# A minibinder against an Hsp20/alpha crystallin family protein

The target was an Hsp20/alpha crystallin family protein from Natrialbaceae, and the starting design was a 64-residue minibinder.

Target sequence: MEDERNTNQSDDASRDTETFSVEVTDQRDDILVGAELPGFDKQHIDVSVSENSVTIEAERGSDAVARTVDLPDPVVPKRVDASYDDGILWVTLGKQT

Starting design: MTVEAEAVKDGDRYNVTFTIKDGDEEYTVERRMRLYPEGQYYVFLDFDFEAQEALNEAIKKLLQ

Predicted structure:
């Protein structure tokens, strides 16, 4: 009985570092990474991809946030599509076959 | 399209200048970014797929 988790707010971990919420969805042929980054310009968001991780960095004025997210399955780094819309960065990564 | 890259180290990052030549047009784009020696694929949200490939090729040559 899945209803929604409309309280998908990130855990407030450390107060020392700004964090942002990241969700990873493991699909059949793809991995979908969603990151909540409200209030950033997309030209100040950097995404870099390896076979086993994605690193997301973003700057806004003097503030900077960064996370490296381990992927559940290996991907082909250039098989990547990313978009930033409505404060959410979506990264779709093609799995290795 | 062809892209060449030059980088100036600034701490743990680089100020990278991409010189983009697309037909008769030539312009530059500057980015402050990390460069990884093992190689990564860099995603630039404001560029289309073809430009993305050319930018990454320029970075690969820069790190060579």
């Amino acid at each position: 009985m899945e209803d929604e988790r409309n309280t998908n707010q990130s855990d407030d971990a450390s107060r020392d570092t700004e964090t942002f919420s990241v969700e990873v969805t493991d699909q059949r042929d793809d991995i979908l990474v969603g990151a909540e980054l409200p209030g950033f310009d997309k030209q100040h968001i950097d995404v870099s991809v390896s076979e086993n991780s994605v690193t997301i960095e973003a700057e806004r004025g003097s503030d900077a946030v960064a996370r490296t997210v381990d992927l559940p399955d290996p991907v082909v780094p250039k098989r990547v599509d990313a978009s930033y819309d409505d404060g959410i960065l979506w990264v779709t990564l093609g799995k290795q076959t | 399209m062809t892209v060449e890259a030059e980088a100036v180290k600034d701490g743990d990052r680089y100020n990278v200048t991409f010189t983009i030549k697309d037909g008769d047009e030539e312009y530059t784009v500057e980015r402050r970014m990390r460069l990884y020696p093992e190689g990564q694929y860099y995603v630039f949200l404001d560029f289309d797929f073809e430009a993305q490939e050319a930018l990454n090729e320029a970075i690969k040559k820069l790190l060579q």

A binder loop lay along a target strand, with Y41 and V43 hydrogen-bonded, backbone to backbone, to target V49 and V47. Binder Q40, Y42 and L45 added packing, while R13 and R34 formed salt bridges with target E59 and E57.

All structures, and each mutation's effect on binding, were computed rather than measured. Each mutant was made from, and compared with, the best design so far, called the template.

## R34->Y

Binder R34, the loop arginine paired with target E57, became tyrosine. The mutation was predicted to destabilize the complex. Y34 packed against E57 and made a backbone hydrogen bond to it, but the binder shifted, its Q40 taking over from Y41 at target V49, P77 and K78. The salt bridge may have helped hold the loop in register.

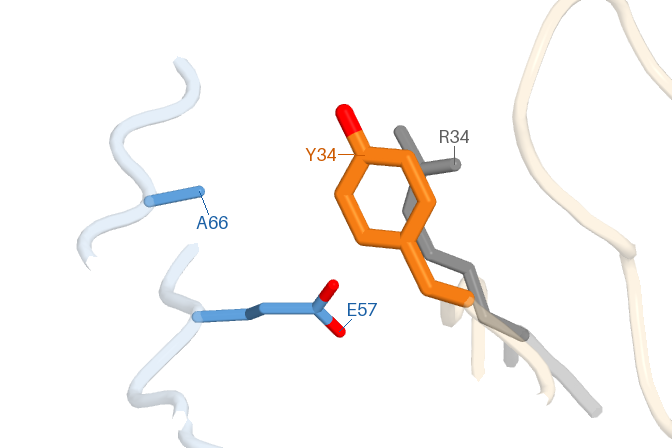
R34->Y beside target E57 and A66, with the old side chain gray, the new one orange and target residues blue. The close-ups each come from a single predicted structure, whose polar contacts are dashed; the description keeps to bonds found in a majority of the models.

## R32->Y

R32, in the binder's third strand, only grazed target D46. With tyrosine there, the modelled interaction was weaker than the template's. Y32 also just grazed D46, so the contacts did not explain the loss.

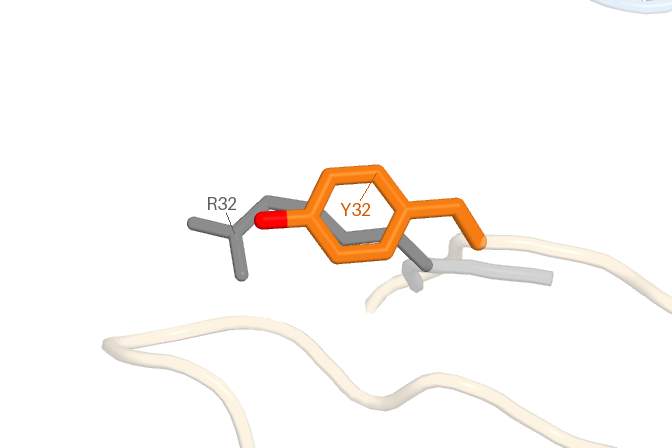
R32->Y, with no target residue near enough to be drawn.

## Y41->W

Tryptophan replaced binder Y41, which bonded to the backbone of target V49 and rested against P77, K78 and V80. The predicted change in binding was a large decrease. The binder moved, leaving W41 against target S48 and Q40 in the tyrosine's former place, while binder V43 lost its hold on target V47 and Y42 left target S48. The larger ring probably did not fit the original site.

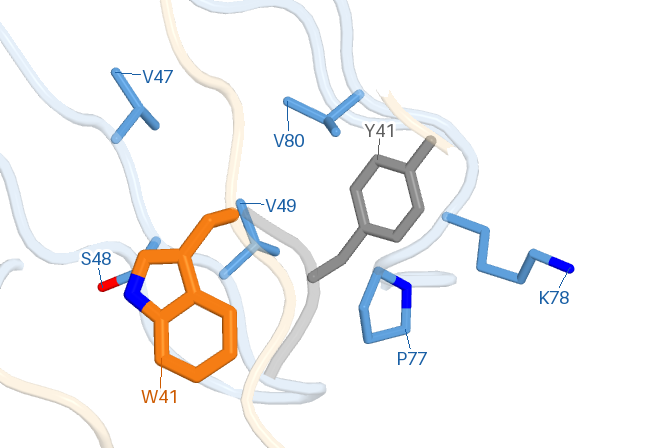
Y41->W with target V47, S48, V49, P77, K78 and V80.

## R13->Q

R13, in the binder's second strand, formed a salt bridge with target E59. When it became glutamine, predicted affinity rose, and this mutant became the template. Q13 hardly reached E59, so the contacts offered no clear reason for the gain, although the salt bridge was evidently dispensable.

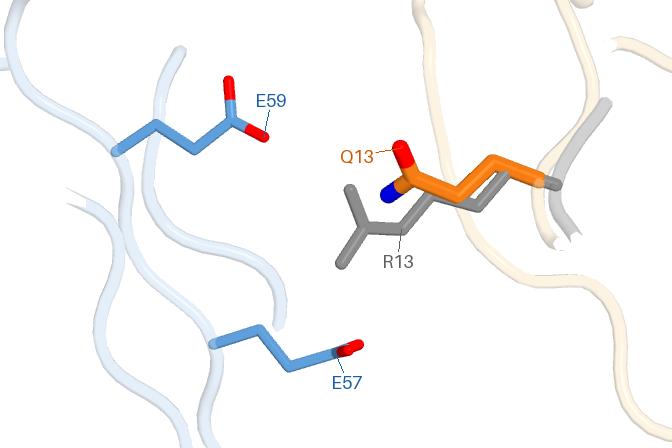
R13->Q with target E57 and E59.

## Y41->H

Binder Y41, still bonded to target V49 and packed against P77, K78 and V80, became histidine. This destabilized the modelled complex. H41 kept the backbone bond and the packing with P77 and K78, but lost V80. Together with the tryptophan mutant, this suggested a site sensitive to ring size in both directions.

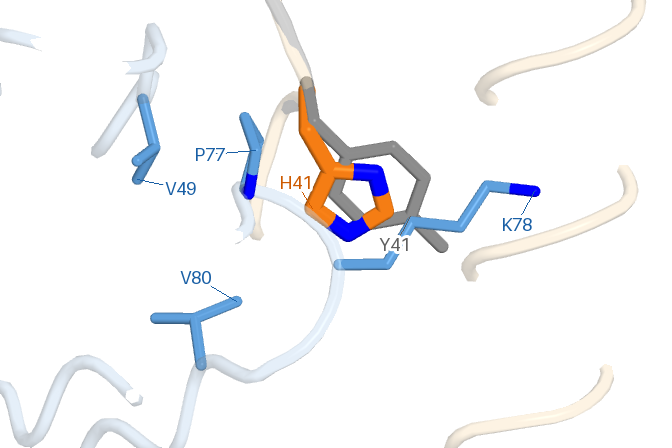
Y41->H with target V49, P77, K78 and V80, the old binder superimposed on the new pose.

## L45->P

Binder loop residue L45 nestled among target K42, I45, A82, S83 and L89. Carrying proline instead, the binder was predicted to interact more weakly than the template. P45 retained only I45 and L89. Binder R31 also lost its bonds to target I45 and D46, although binder R32 and D46 gained contacts with target E59 and K42, respectively. Proline's compact ring probably filled too little of the site.

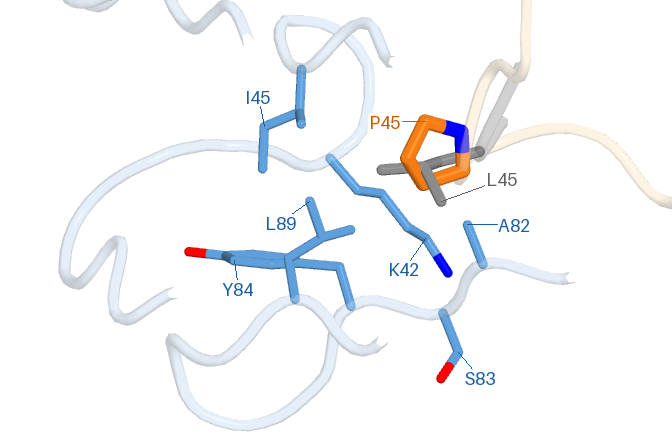
L45->P with target K42, I45, A82, S83, Y84 and L89.

## L45->A

The same leucine, spanning the patch from target K42 to L89, was shortened to alanine. Computed binding showed a large decrease. A45 packed against K42 alone, and binder R31 lost its hydrogen bond to the backbone of target I45. A methyl group presumably left much of this nonpolar surface uncovered.

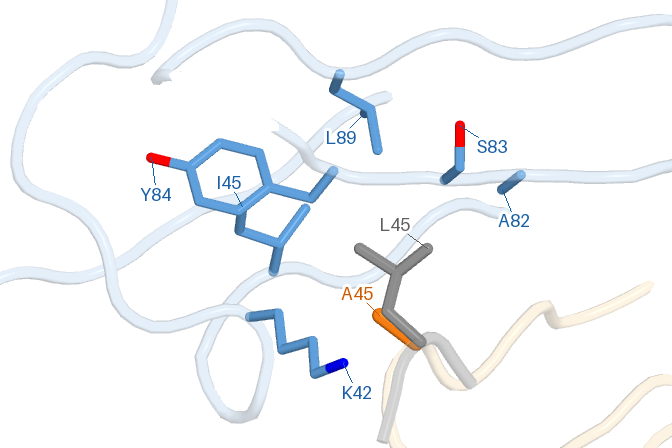
L45->A with target K42, I45, A82, S83, Y84 and L89.

## Y36->D

Binder loop residue Y36 lay against target S48 and hydrogen-bonded to E57. With aspartate in its place, predicted affinity fell. D36 made no lasting target contact, and binder R34 stopped packing against E57. Aspartate was probably too short, and its charge may have been unwelcome near the glutamate.

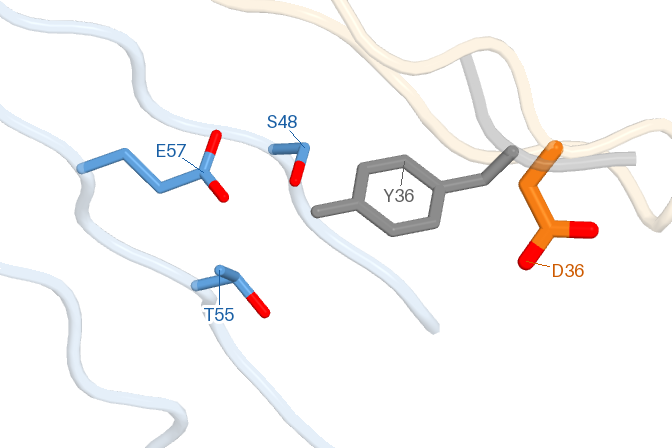
Y36->D with target S48, T55 and E57.

## R34->Y alongside Q13

Binder R34, both packed against and salt-bridged to target E57 in this template, again became tyrosine. The modelled complex was greatly destabilized. Y34 kept only the packing, and the binder shifted, bringing Q40 onto target V49, P77 and K78. Binder Y36 lost target S48 and E57, and R31 lost its bond to target I45. The recurring shift supported a positioning role for R34.

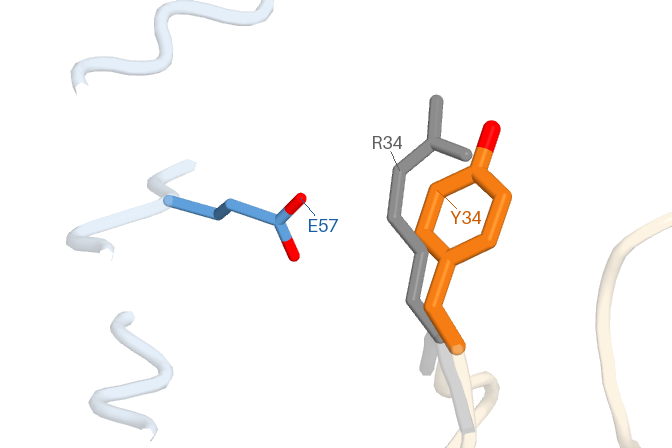
R34->Y with target E57.

## D46->G

The binder's own D46, a loop residue resting against target Q43, became glycine. The computed interaction was weaker than the template's. G46 had no persistent target contact, and binder Y36 came away from target S48. Removing the side chain may have both cost packing and loosened the loop.

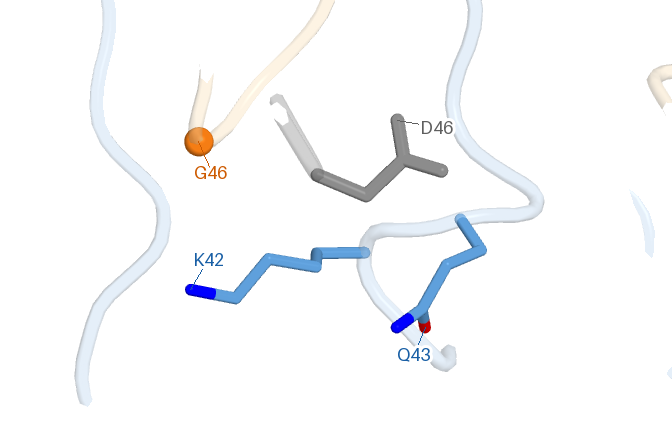
Binder D46->G with target K42 and Q43.

## Q40->R

Binder Q40, which packed against target V49 from the loop, became arginine. The predicted change in binding was an increase, and R40 joined Q13 in the template. R40 kept V49, packed against target S48 and hydrogen-bonded to S48 and T55, while binder Y36 lost its packing with S48. Arginine's reach and hydrogen-bond donors probably suited these hydroxyl-bearing residues.

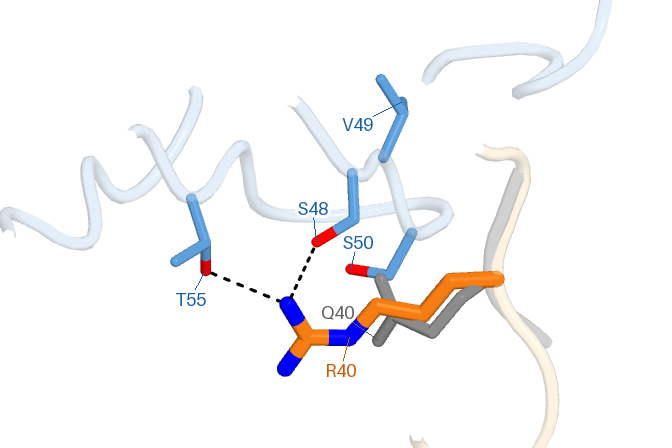
Q40->R with target S48, V49, S50 and T55.

## L45->A alongside R40

Binder L45 still contacted target K42, I45, A82, S83 and L89 when alanine was tried again. The mutation was predicted to destabilize the complex severely. A45 merely brushed K42 and I45. A new salt bridge from binder R32 to target E59, and packing of binder D46 against target K42, apparently could not replace the lost nonpolar contact.

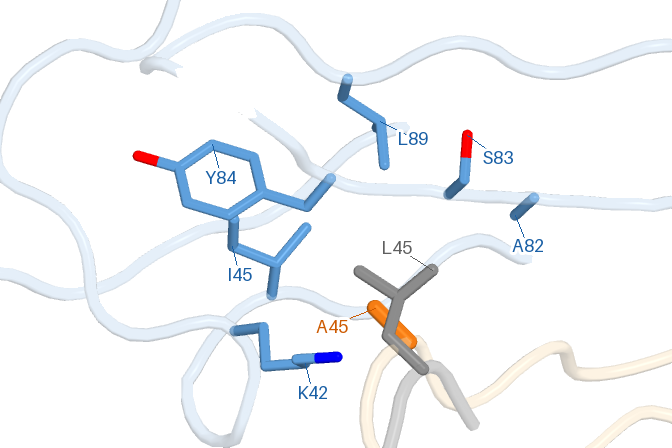
L45->A with target K42, I45, A82, S83, Y84 and L89.

## Q13->E

Binder Q13, in marginal contact with target E59, became glutamate. The predicted interaction roughly matched that of the template, which kept Q13. E13 had no stable target contact, and binder R31 ceased packing against target Q43. The position seemed peripheral enough to tolerate a negative charge.

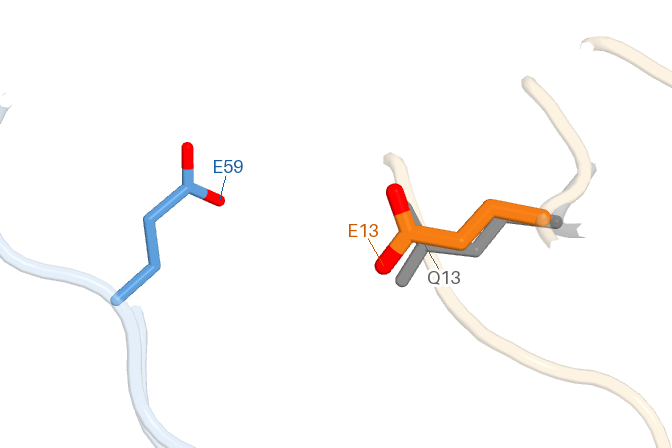
Q13->E with target E59.

## L45->P alongside R40

Proline again replaced binder L45 amid target K42, I45, A82, S83 and L89. Predicted affinity fell. As before, P45 held only I45 and L89, and binder D46 gained packing against target K42. Keeping those hydrophobic partners may explain why proline cost less than alanine in both templates.

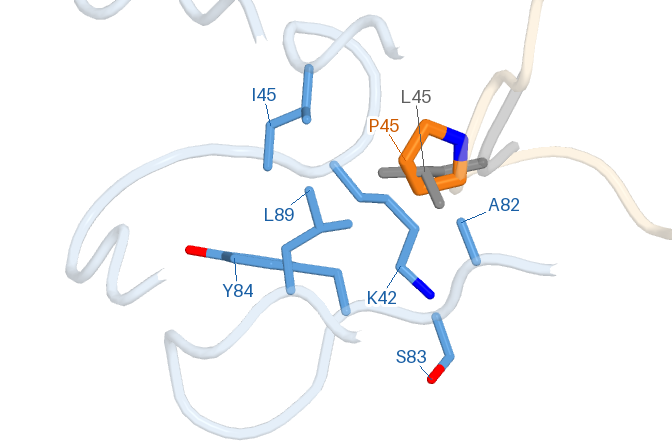
L45->P with target K42, I45, A82, S83, Y84 and L89.

## Y36->N

Binder Y36, by now only skimming target S48, T55 and E57, became asparagine. The result was a large decrease in computed binding. N36 found no steady target partner, and binder R40 lost its hydrogen bond to target S48 and its packing with V49, though binder D46 gained a salt bridge to target K42. The ring may have supported neighboring binder residues, since aspartate here had also disturbed an arginine.

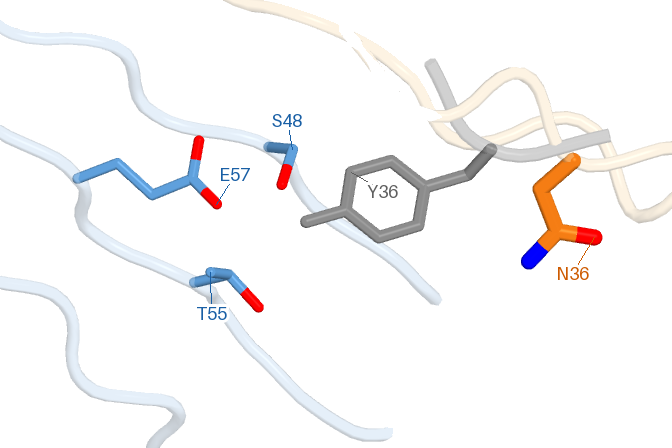
Y36->N with target S48, T55 and E57.

## L45->Y

Binder L45, seated against target K42, I45, A82, S83 and L89, became tyrosine. Predicted affinity rose, and the mutation was kept. Y45 packed against K42 and A82 and hydrogen-bonded to the backbone of target I45. Binder R31 lost its contacts with target Q43 and I45, but binder D46 bonded to Q43, and binder F49 and E53 engaged target K78. Tyrosine probably combined useful bulk with a polar attachment, though the surrounding changes may also have contributed.

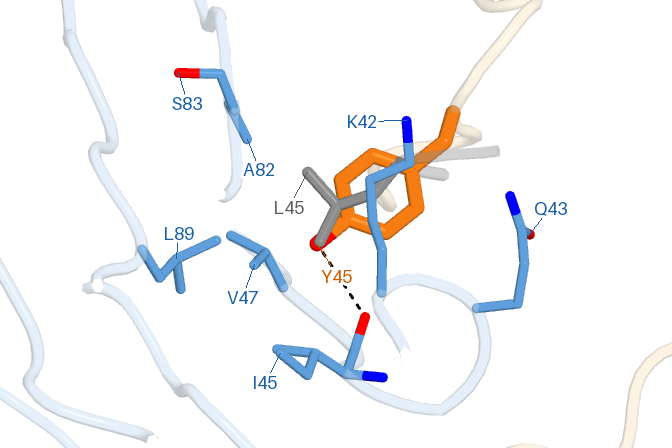
L45->Y with target K42, Q43, I45, V47, A82, S83 and L89.

## The final design and the target's preferences

The best design carried R13->Q, Q40->R and L45->Y. It was predicted to bind far better than the starting design, with a confidently modelled interface.

Final design: MTVEAEAVKDGDQYNVTFTIKDGDEEYTVERRMRLYPEGRYYVFYDFDFEAQEALNEAIKKLLQ

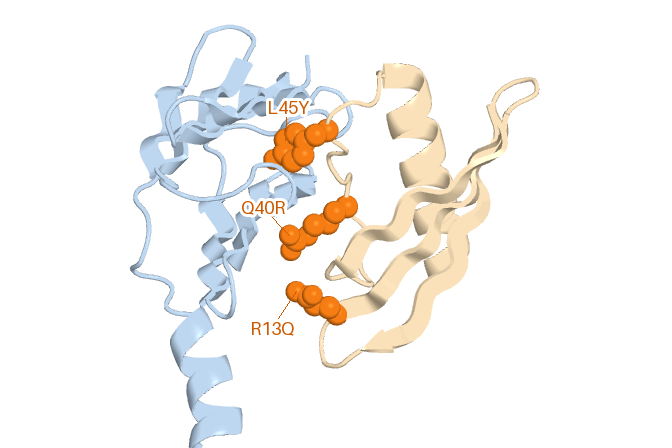
The final complex, with the target pale blue, the binder pale orange and side chains that differ from the start as orange spheres.

The predictions favored a binder loop paired with the backbone of target V47 and V49 through positions 43 and 41. Tyrosine suited position 41, reaching target P77, K78 and V80. On either side, they favored a long hydrogen-bond donor, arginine, at 40 for target S48 and T55, and a bulky residue at 45, best of all a tyrosine bonding to the backbone of target I45.

Around this core, they favored keeping binder R34 and Y36 facing target E57, binder D46 beside target Q43, and arginine at 32. Position 13 did better with glutamine, which hydrogen-bonded to target E59 in the final model, than with arginine, and it tolerated glutamate. Salt bridges from binder R31 to target D46 and from binder E53 to target K78 also appeared, but were not tested by mutation.

The changes to avoid, by these predictions, were alanine or proline at binder position 45, histidine or tryptophan at 41, short polar residues at 36, glycine at 46, and tyrosine at 32 or 34.